Target, the cellobiose-specific IIA component of a phosphotransferase system from an unclassified Spiroplasma (possibly a single domain): MDWEAISFGIITSTASAKSNAFKAIEAAKSKDFNLSNSLIETAKSELSSARKFHMDVVAKEANKEKVEYSVLYIHAEDSLTSAEVIIQLSVQIIDIWKDKK

Starting design, an 85-residue minibinder: SMSPDEEVEFRLRRLERLLARDAREIMRRAADLSPEIRAELREKIAEIARIALRKKRPYLEPSIRYLHRLERRDRGGGRGGRRRR

This is the structural model for those sequences.
């Protein structure tokens, strides 16, 4: 199991998710709500894939051996937390533009 | 050099600074909204950030303590004799 590759994959996917969430806000400001919704769904999908993939690998390792924490894995989990917050905020903020103009 | 409790606080402060940076980007994009809407948005951001930091702490503490146990074992000269990559 290549923990470094998994951790970097998670970090990369969450960075892309945050970028797409910010792009979704910009699209909403331009009143392109179809694009905004599509970008949010992409961001959610990227985050979900990173979490599911990592959990699947962790489950396989735990089934054979205990998973040991690493500094890189902790950073990957921090990145997941950050992306979750940004996506949650982006959804609420986009609603402001949908309701107001 | 840092104790486990100090490292937990350090990492939570780093996450808090990251969220504050993102909040500034959000508020910049909201500059043309009314003062009332901007104030409400600031309150929502603060609430969500506070919840996220509170939820992160219980996950972070065990991981940091585990890593500190490994450091003490390595400094004590005890090697597991295991290959690890």
């Amino acid at each position: 199991m290549d923990w470094e590759a998994i951790s970097f994959g998670i970090i990369t996917s969450t960075a892309s998710a945050k970028s797409n969430a910010f792009k979704a806000i910009e699209a909403a400001k331009s009143k392109d709500f179809n694009l905004s919704n599509s970008l949010i769904e992409t961001a959610k999908s990227e985050l979900s894939s990173a979490r599911k993939f990592h959990m699947d690998v962790v489950a396989k390792e735990a089934n054979k051996e205990k998973v040991e924490y690493s500094v890189l894995y902790i950073h990957a989990e921090d990145s997941l937390t950050s992306a979750e917050v940004i996506i949650q905020l982006s959804v609420q903020i986009i609603d402001i533009w949908k309701d107001k103009k | 050099s840092m104790s486990p409790d100090e490292e937990v606080e350090f990492r939570l402060r780093r996450l808090e600074r990251l969220l504050a940076r993102d909040a500034r980007e959000i508020m910049r994009r909201a500059a043309d909204l009314s003062p009332e809407i901007r104030a409400e948005l600031r309150e929502k951001i603060a609430e969500i950030a506070r919840i996220a930091l509170r939820k992160k702490r219980p996950y972070l503490e065990p991981s940091i303590r585990y890593l500190h146990r490994l450091e003490r074992r390595d400094r004590g000269g005890g090697r597991g004799g295991r290959r690890r990559r």

The binder lays two helices across a largely helical site. Its first helix meets target Lys18, Phe22 and Glu26, both helices cover the nonpolar stretch from target Val85 to Ile93, and the second reaches a target loop at Tyr69. All structures and binding outcomes here are computed rather than measured. Each variant derives from the current lead, initially the starting design, and every substitution is in the binder.

Arg29→Gln in the first helix, with Leu41→Ala in the second, seems to hurt predicted binding. Gln29 still touches target Ile25 but gives up arginine's packing on target Phe22 and its salt bridge to target Glu26. The small Ala41 only grazes target Ile93, which leucine covered. Either loss could be responsible, and neither substitution is kept.

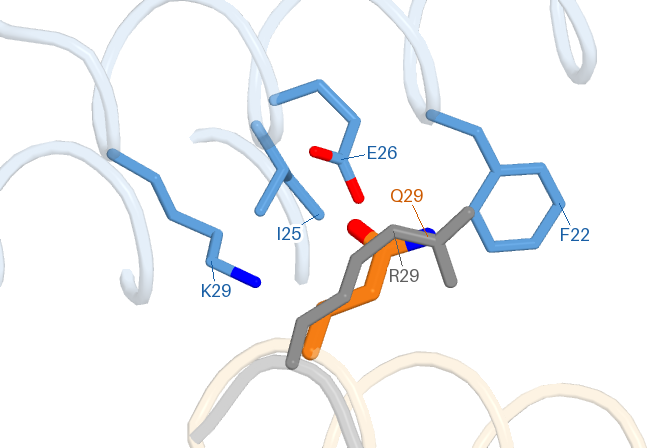
Arg29→Gln beside target Phe22, Ile25, Glu26 and Lys29, with the old side chain gray, the new one orange and target residues blue. Each close-up shows one of several predicted models, with close polar atoms joined by dashes; only those that persist from model to model count as bonds in the text.

Against the current lead, the second-helix variant Ile45→Ala, Lys56→Leu ranks far lower for predicted binding and is discarded. Ile45 rested on target Leu89, while Lys56 lay at the edge of target Glu77, Asp78 and Thr81. The variant yields no reliable pose, but lost nonpolar bulk and lost charge beside two acids are both possible causes.

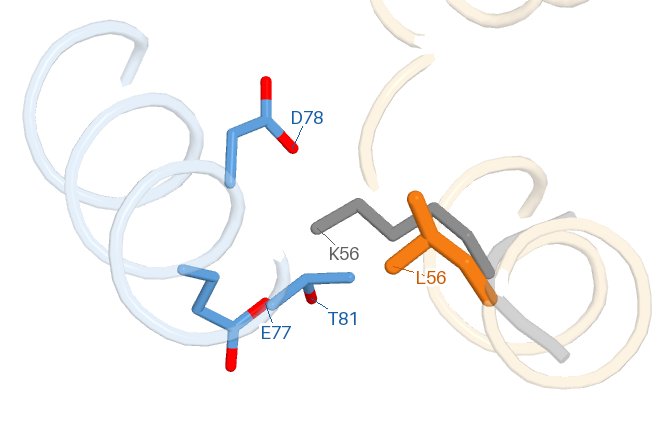
Lys56→Leu laid onto the earlier pose, near target Glu77, Asp78 and Thr81.

After Ser63→Trp in the second helix, the modelled interface is plausibly as stable as before. The large ring trades serine's contact with target Tyr69 for packing on target Glu61 and Ile74. There is evidently room for bulk here, with no clear reward, and serine stays.

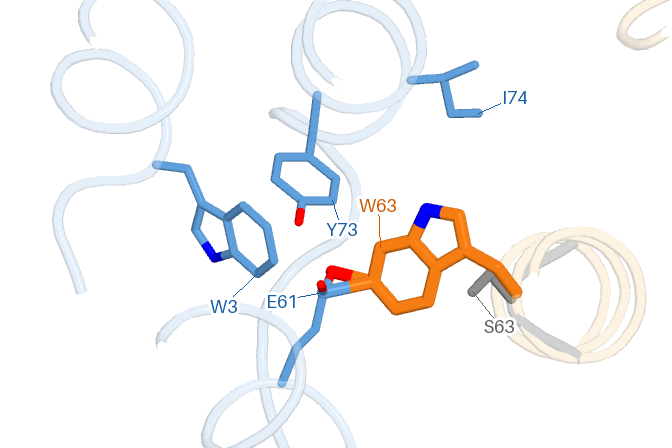
Ser63→Trp with target Glu61, Tyr73 and Ile74, the old binder laid onto the new pose.

Tyr66→Phe, a turn further along, seems not to matter for predicted binding. The ring remains against target Tyr69 and also touches target Glu68, suggesting that the hydroxyl contributes little. The lead is unchanged.

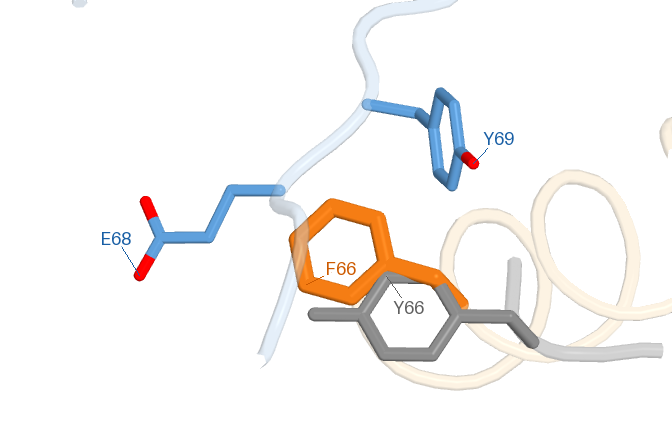
Tyr66→Phe beside target Glu68 and Tyr69.

The second-helix variant Lys44→His, Ser63→Ile ranks about level with the current lead for predicted binding and is not adopted. His44 forms a hydrogen bond to target Gln92, which lysine only brushed, while Ile63 loses the contact with target Tyr69. The two effects may be small or may cancel.

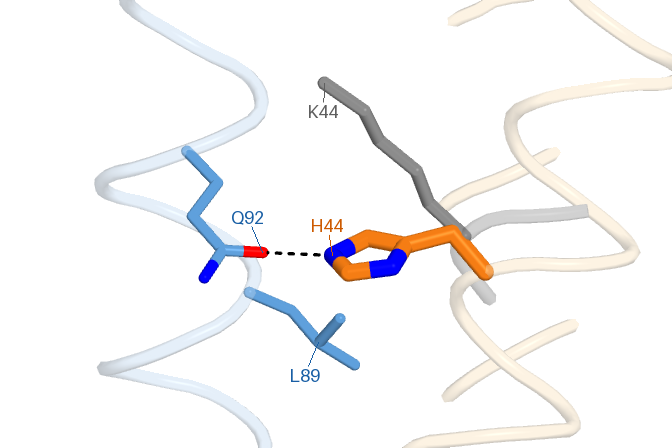
Lys44→His near target Leu89 and Gln92.

With Leu67→Asn in the second helix, the modelled interface is plausibly more stable, and this variant becomes the lead. Leucine lay against target Tyr69, whereas asparagine finds no lasting partner. The benefit may be indirect: binder Asp32 gains a salt bridge to target Lys29, and binder Arg21 no longer sits close to the like-charged target Lys18.

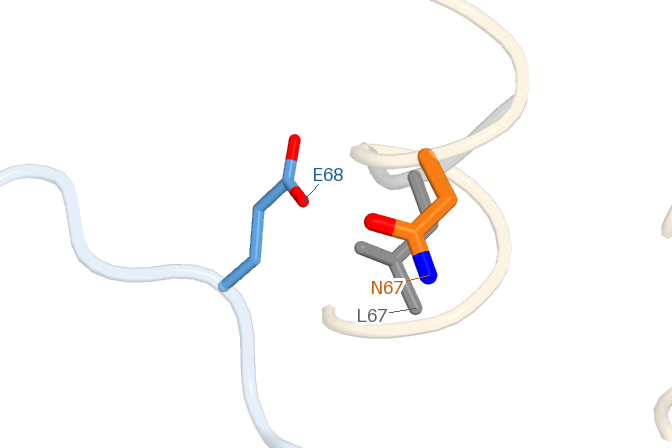
Leu67→Asn near target Glu68, the old binder laid onto the new pose.

Arg11→Leu in the first helix, with Arg73→Ala in the second, seems to help predicted binding, and both are carried forward. Leu11 touches target Ile74 more lightly than arginine did, and position 73 makes no steady contact in either form. Binder Leu60 now packs on target Ile74 and binder Lys44 hydrogen-bonds to target Gln92, but other contacts lapse, including the salt bridge from binder Arg14 to target Asp78. These mixed changes do not clearly explain the gain.

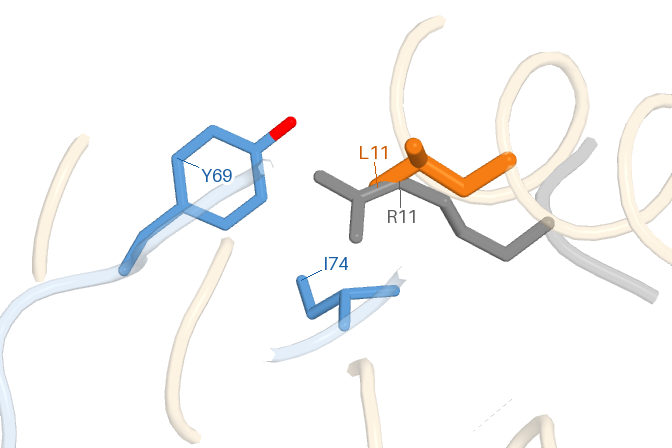
Arg11→Leu near target Tyr69 and Ile74.

Compared with the current lead, Glu7→Gln in the first helix ranks about equally for predicted binding. Neither side chain engages the target consistently, so the charge appears unimportant, although binder Leu11 settles onto target Ile74. Glutamate is retained.

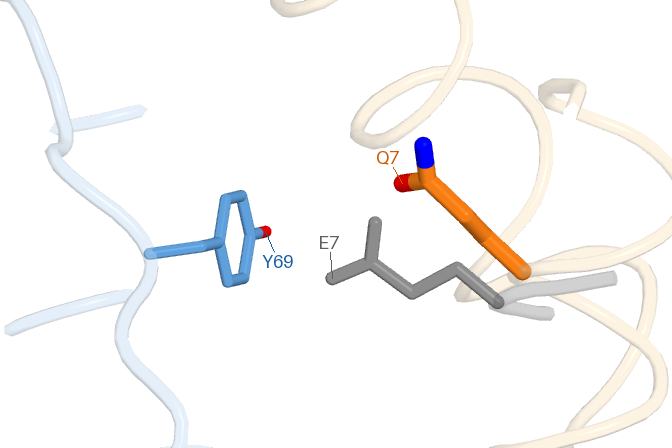
Glu7→Gln near target Tyr69.

After Arg29→Lys, the modelled interface is plausibly less stable, and arginine stays. In this lead, arginine packs on target Phe22 and Ile25. Lysine keeps both contacts and adds a salt bridge to target Glu26 and a backbone hydrogen bond to target Lys29, so the contacts do not account for the decline. Arginine's broad, flat guanidinium group may suit this surface better than the end of either lysine or glutamine.

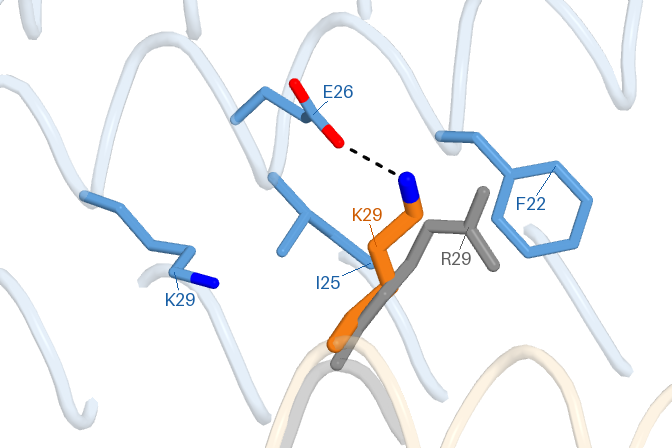
Arg29→Lys beside target Phe22, Ile25, Glu26 and Lys29.

The first-helix pair Leu18→Ile, Arg21→Gly seems to improve predicted binding and enters the lead. Ile18 sits more loosely against target Asp78 and Ser82 than leucine did, and position 21 has no steady partner before or after. Removing a positive charge near target Lys18 might help, but no new contact explains the result, and neither substitution is tested alone.

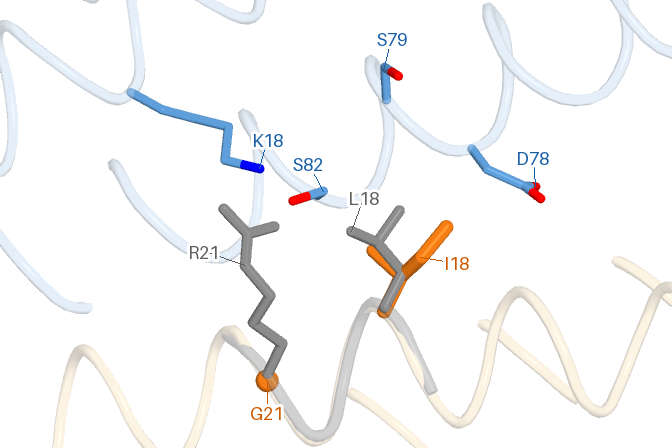
Leu18→Ile and Arg21→Gly near target Lys18, Asp78 and Ser82.

Val8→Thr in the first helix, with Lys55→Arg in the second, ranks about the same as the current lead for predicted binding. Neither position holds a steady target contact in either form. A hydrogen bond from binder Asn67 to the backbone of target Tyr69 disappears at no evident cost, and the pair is set aside.

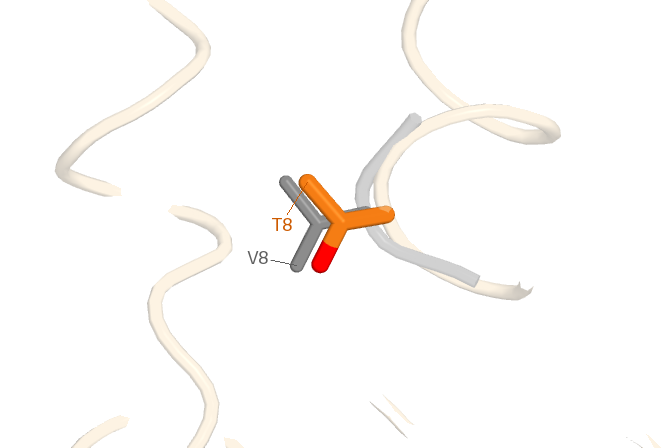
Val8→Thr, with no target residue close enough to be drawn.

With Ile45→Val and Ile64→Val in the second helix, the modelled interface is plausibly about as stable as before. Val45 still packs on target Leu89, so a slightly smaller branched side chain appears sufficient. Position 64 shifts from a marginal contact with target Ile74 to one with target Tyr69. The lead keeps both isoleucines.

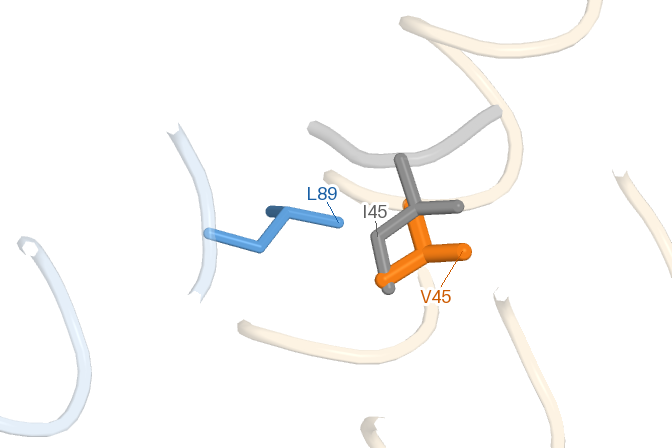
Ile45→Val beside target Leu89.

Ile45→Arg with Ile48→Asn seems to hurt predicted binding severely, and the pair is dropped. These second-helix isoleucines covered target Leu89 and Val85, respectively, and no dependable pose emerges without them. Burying charged or polar groups against this nonpolar patch is probably costly, though the share of each substitution is unknown.

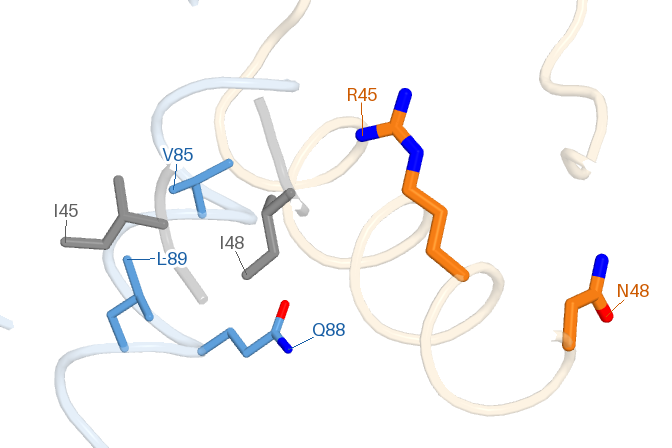
Ile45→Arg and Ile48→Asn laid onto the earlier pose, near target Val85, Gln88 and Leu89.

Set against the current lead, Ile37→Glu with Tyr66→Arg ranks higher for predicted binding and replaces it. Near the start of the second helix, Glu37 exchanges packing on target Ile96 for a salt bridge to target Lys100. Further along, where tyrosine only skimmed target Glu65, Arg66 forms a salt bridge to target Glu61, packs on target Lys64 and hydrogen-bonds to its backbone. Complementary charges at both ends of the site plausibly explain the gain. Binder Arg14 also regains its salt bridge to target Asp78, while binder Asp22 loses one to target Lys18.

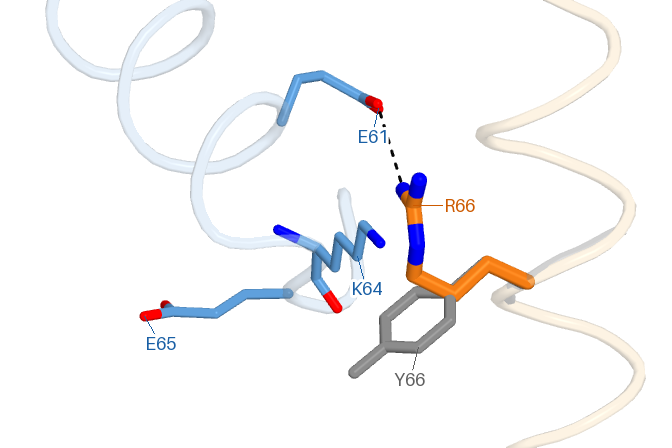
Tyr66→Arg with target Glu61, Lys64 and Glu65, the old binder laid onto the new pose.

After Ala30→Ile in the first helix and Glu71→Lys in the second, the modelled interface is plausibly much less stable, and neither is kept. Ile30 presses on target Ile93, which alanine scarcely reached, and Lys71 loses glutamate's salt bridge to target Lys66. The pose shifts, and binder Leu11 and Arg14 leave target Ile74. Crowding at position 30, charge repulsion at position 71, or both could be the cause.

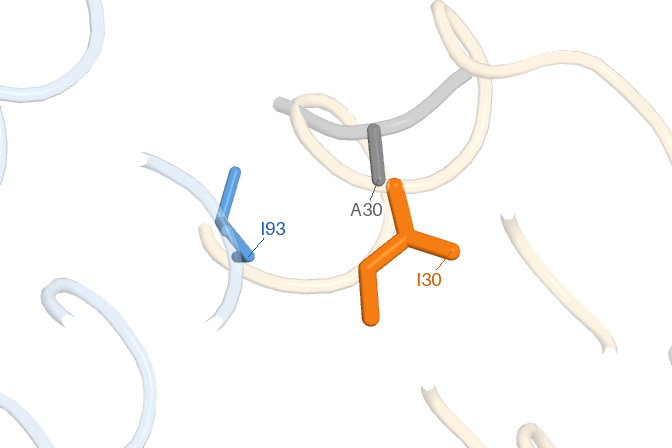
Ala30→Ile beside target Ile93.

Leu19→Ala in the first helix, with Ile64→Val in the second, seems to hurt predicted binding greatly, leaving no credible pose. In the lead, which stands, Leu19 packs on target Val85 and Ile64 on target Tyr69. Val64 was tolerated in an earlier pair, so the truncated leucine is the likelier cause, although the background has since changed.

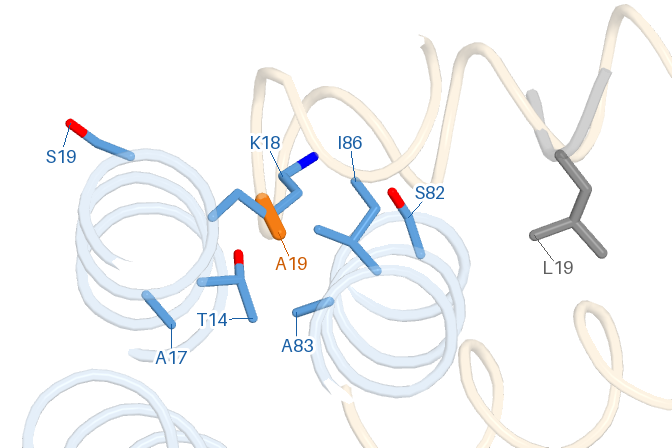
Leu19→Ala laid onto the earlier pose, with target Lys18, Ser82 and Ile86 among the residues drawn.

Relative to the current lead, Ile48→Ser ranks far lower for predicted binding and is discarded. Isoleucine spans target Val85, Gln88 and Leu89, whereas the small, polar serine reaches only the last. This single substitution points to a need for nonpolar bulk at position 48, consistent with the earlier variant containing Asn48.

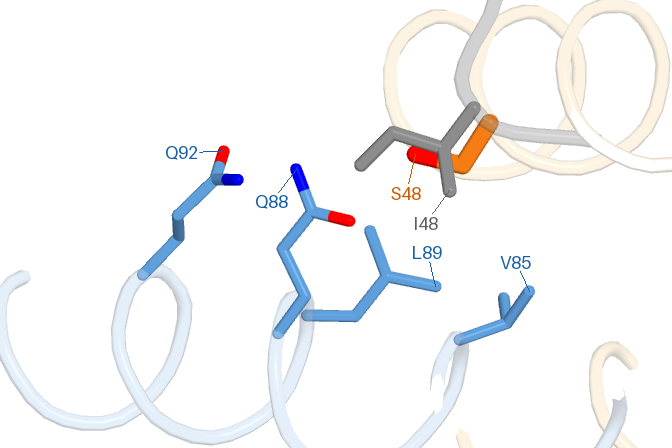
Ile48→Ser beside target Val85, Gln88, Leu89 and Gln92.

With Glu37→Tyr, the modelled interface is plausibly less stable, and glutamate stays. Tyrosine packs on target Ile96, as the original isoleucine did, but forfeits the salt bridge to target Lys100. Binder Arg14 also loses its pairing with target Asp78. A complementary charge appears more useful here than nonpolar contact.

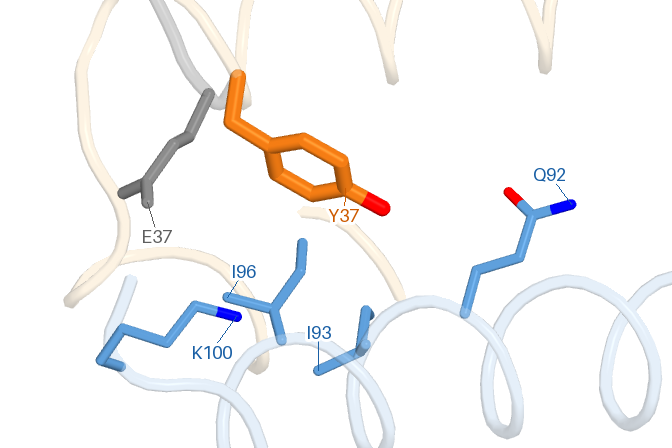
Glu37→Tyr near target Gln92, Ile93, Ile96 and Lys100.

The best design overall carries Arg11→Leu, Leu18→Ile, Arg21→Gly, Ile37→Glu, Tyr66→Arg, Leu67→Asn and Arg73→Ala. It ranks far above the start for predicted binding, with a confidently modelled interface.

Final design: SMSPDEEVEFLLRRLERILAGDAREIMRRAADLSPEERAELREKIAEIARIALRKKRPYLEPSIRRNHRLERADRGGGRGGRRRR

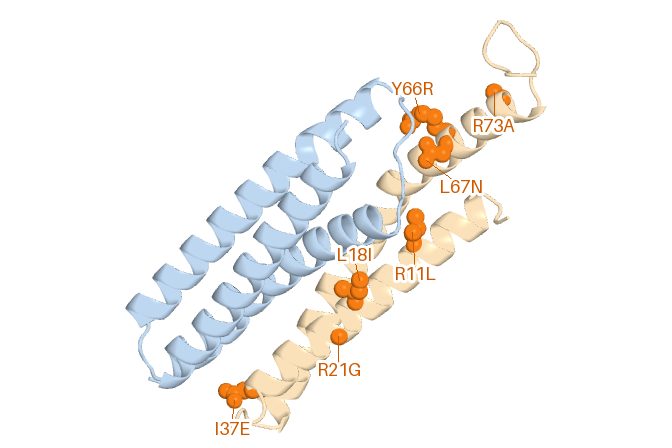
The final complex, with the target pale blue, the binder pale orange and side chains that differ from the start as orange spheres.

For this target, the predictions favor a nonpolar core flanked by matched charges. Binder Leu19, Ile26, Leu41, Ile45 and Ile48 cover target Val85, Leu89 and Ile93. The evidence for a bulky hydrophobic side chain is clearest at position 48 and suggestive at 19, while 45 accepts valine. Around this core, the predictions favor arginine at 29 against target Phe22 and Glu26, and glutamate at 37 opposite target Lys100. On evidence from paired substitutions only, they also favor arginine at 66 facing target Glu61 and glutamate at 71 facing target Lys66. Asparagine is preferred to leucine at 67, and position 63 tolerates varied side chains. The changes to avoid are truncating the core residues or making them polar, replacing Arg29 even with lysine, giving up the charge at 37, and combining added bulk at 30 with a reversed charge at 71.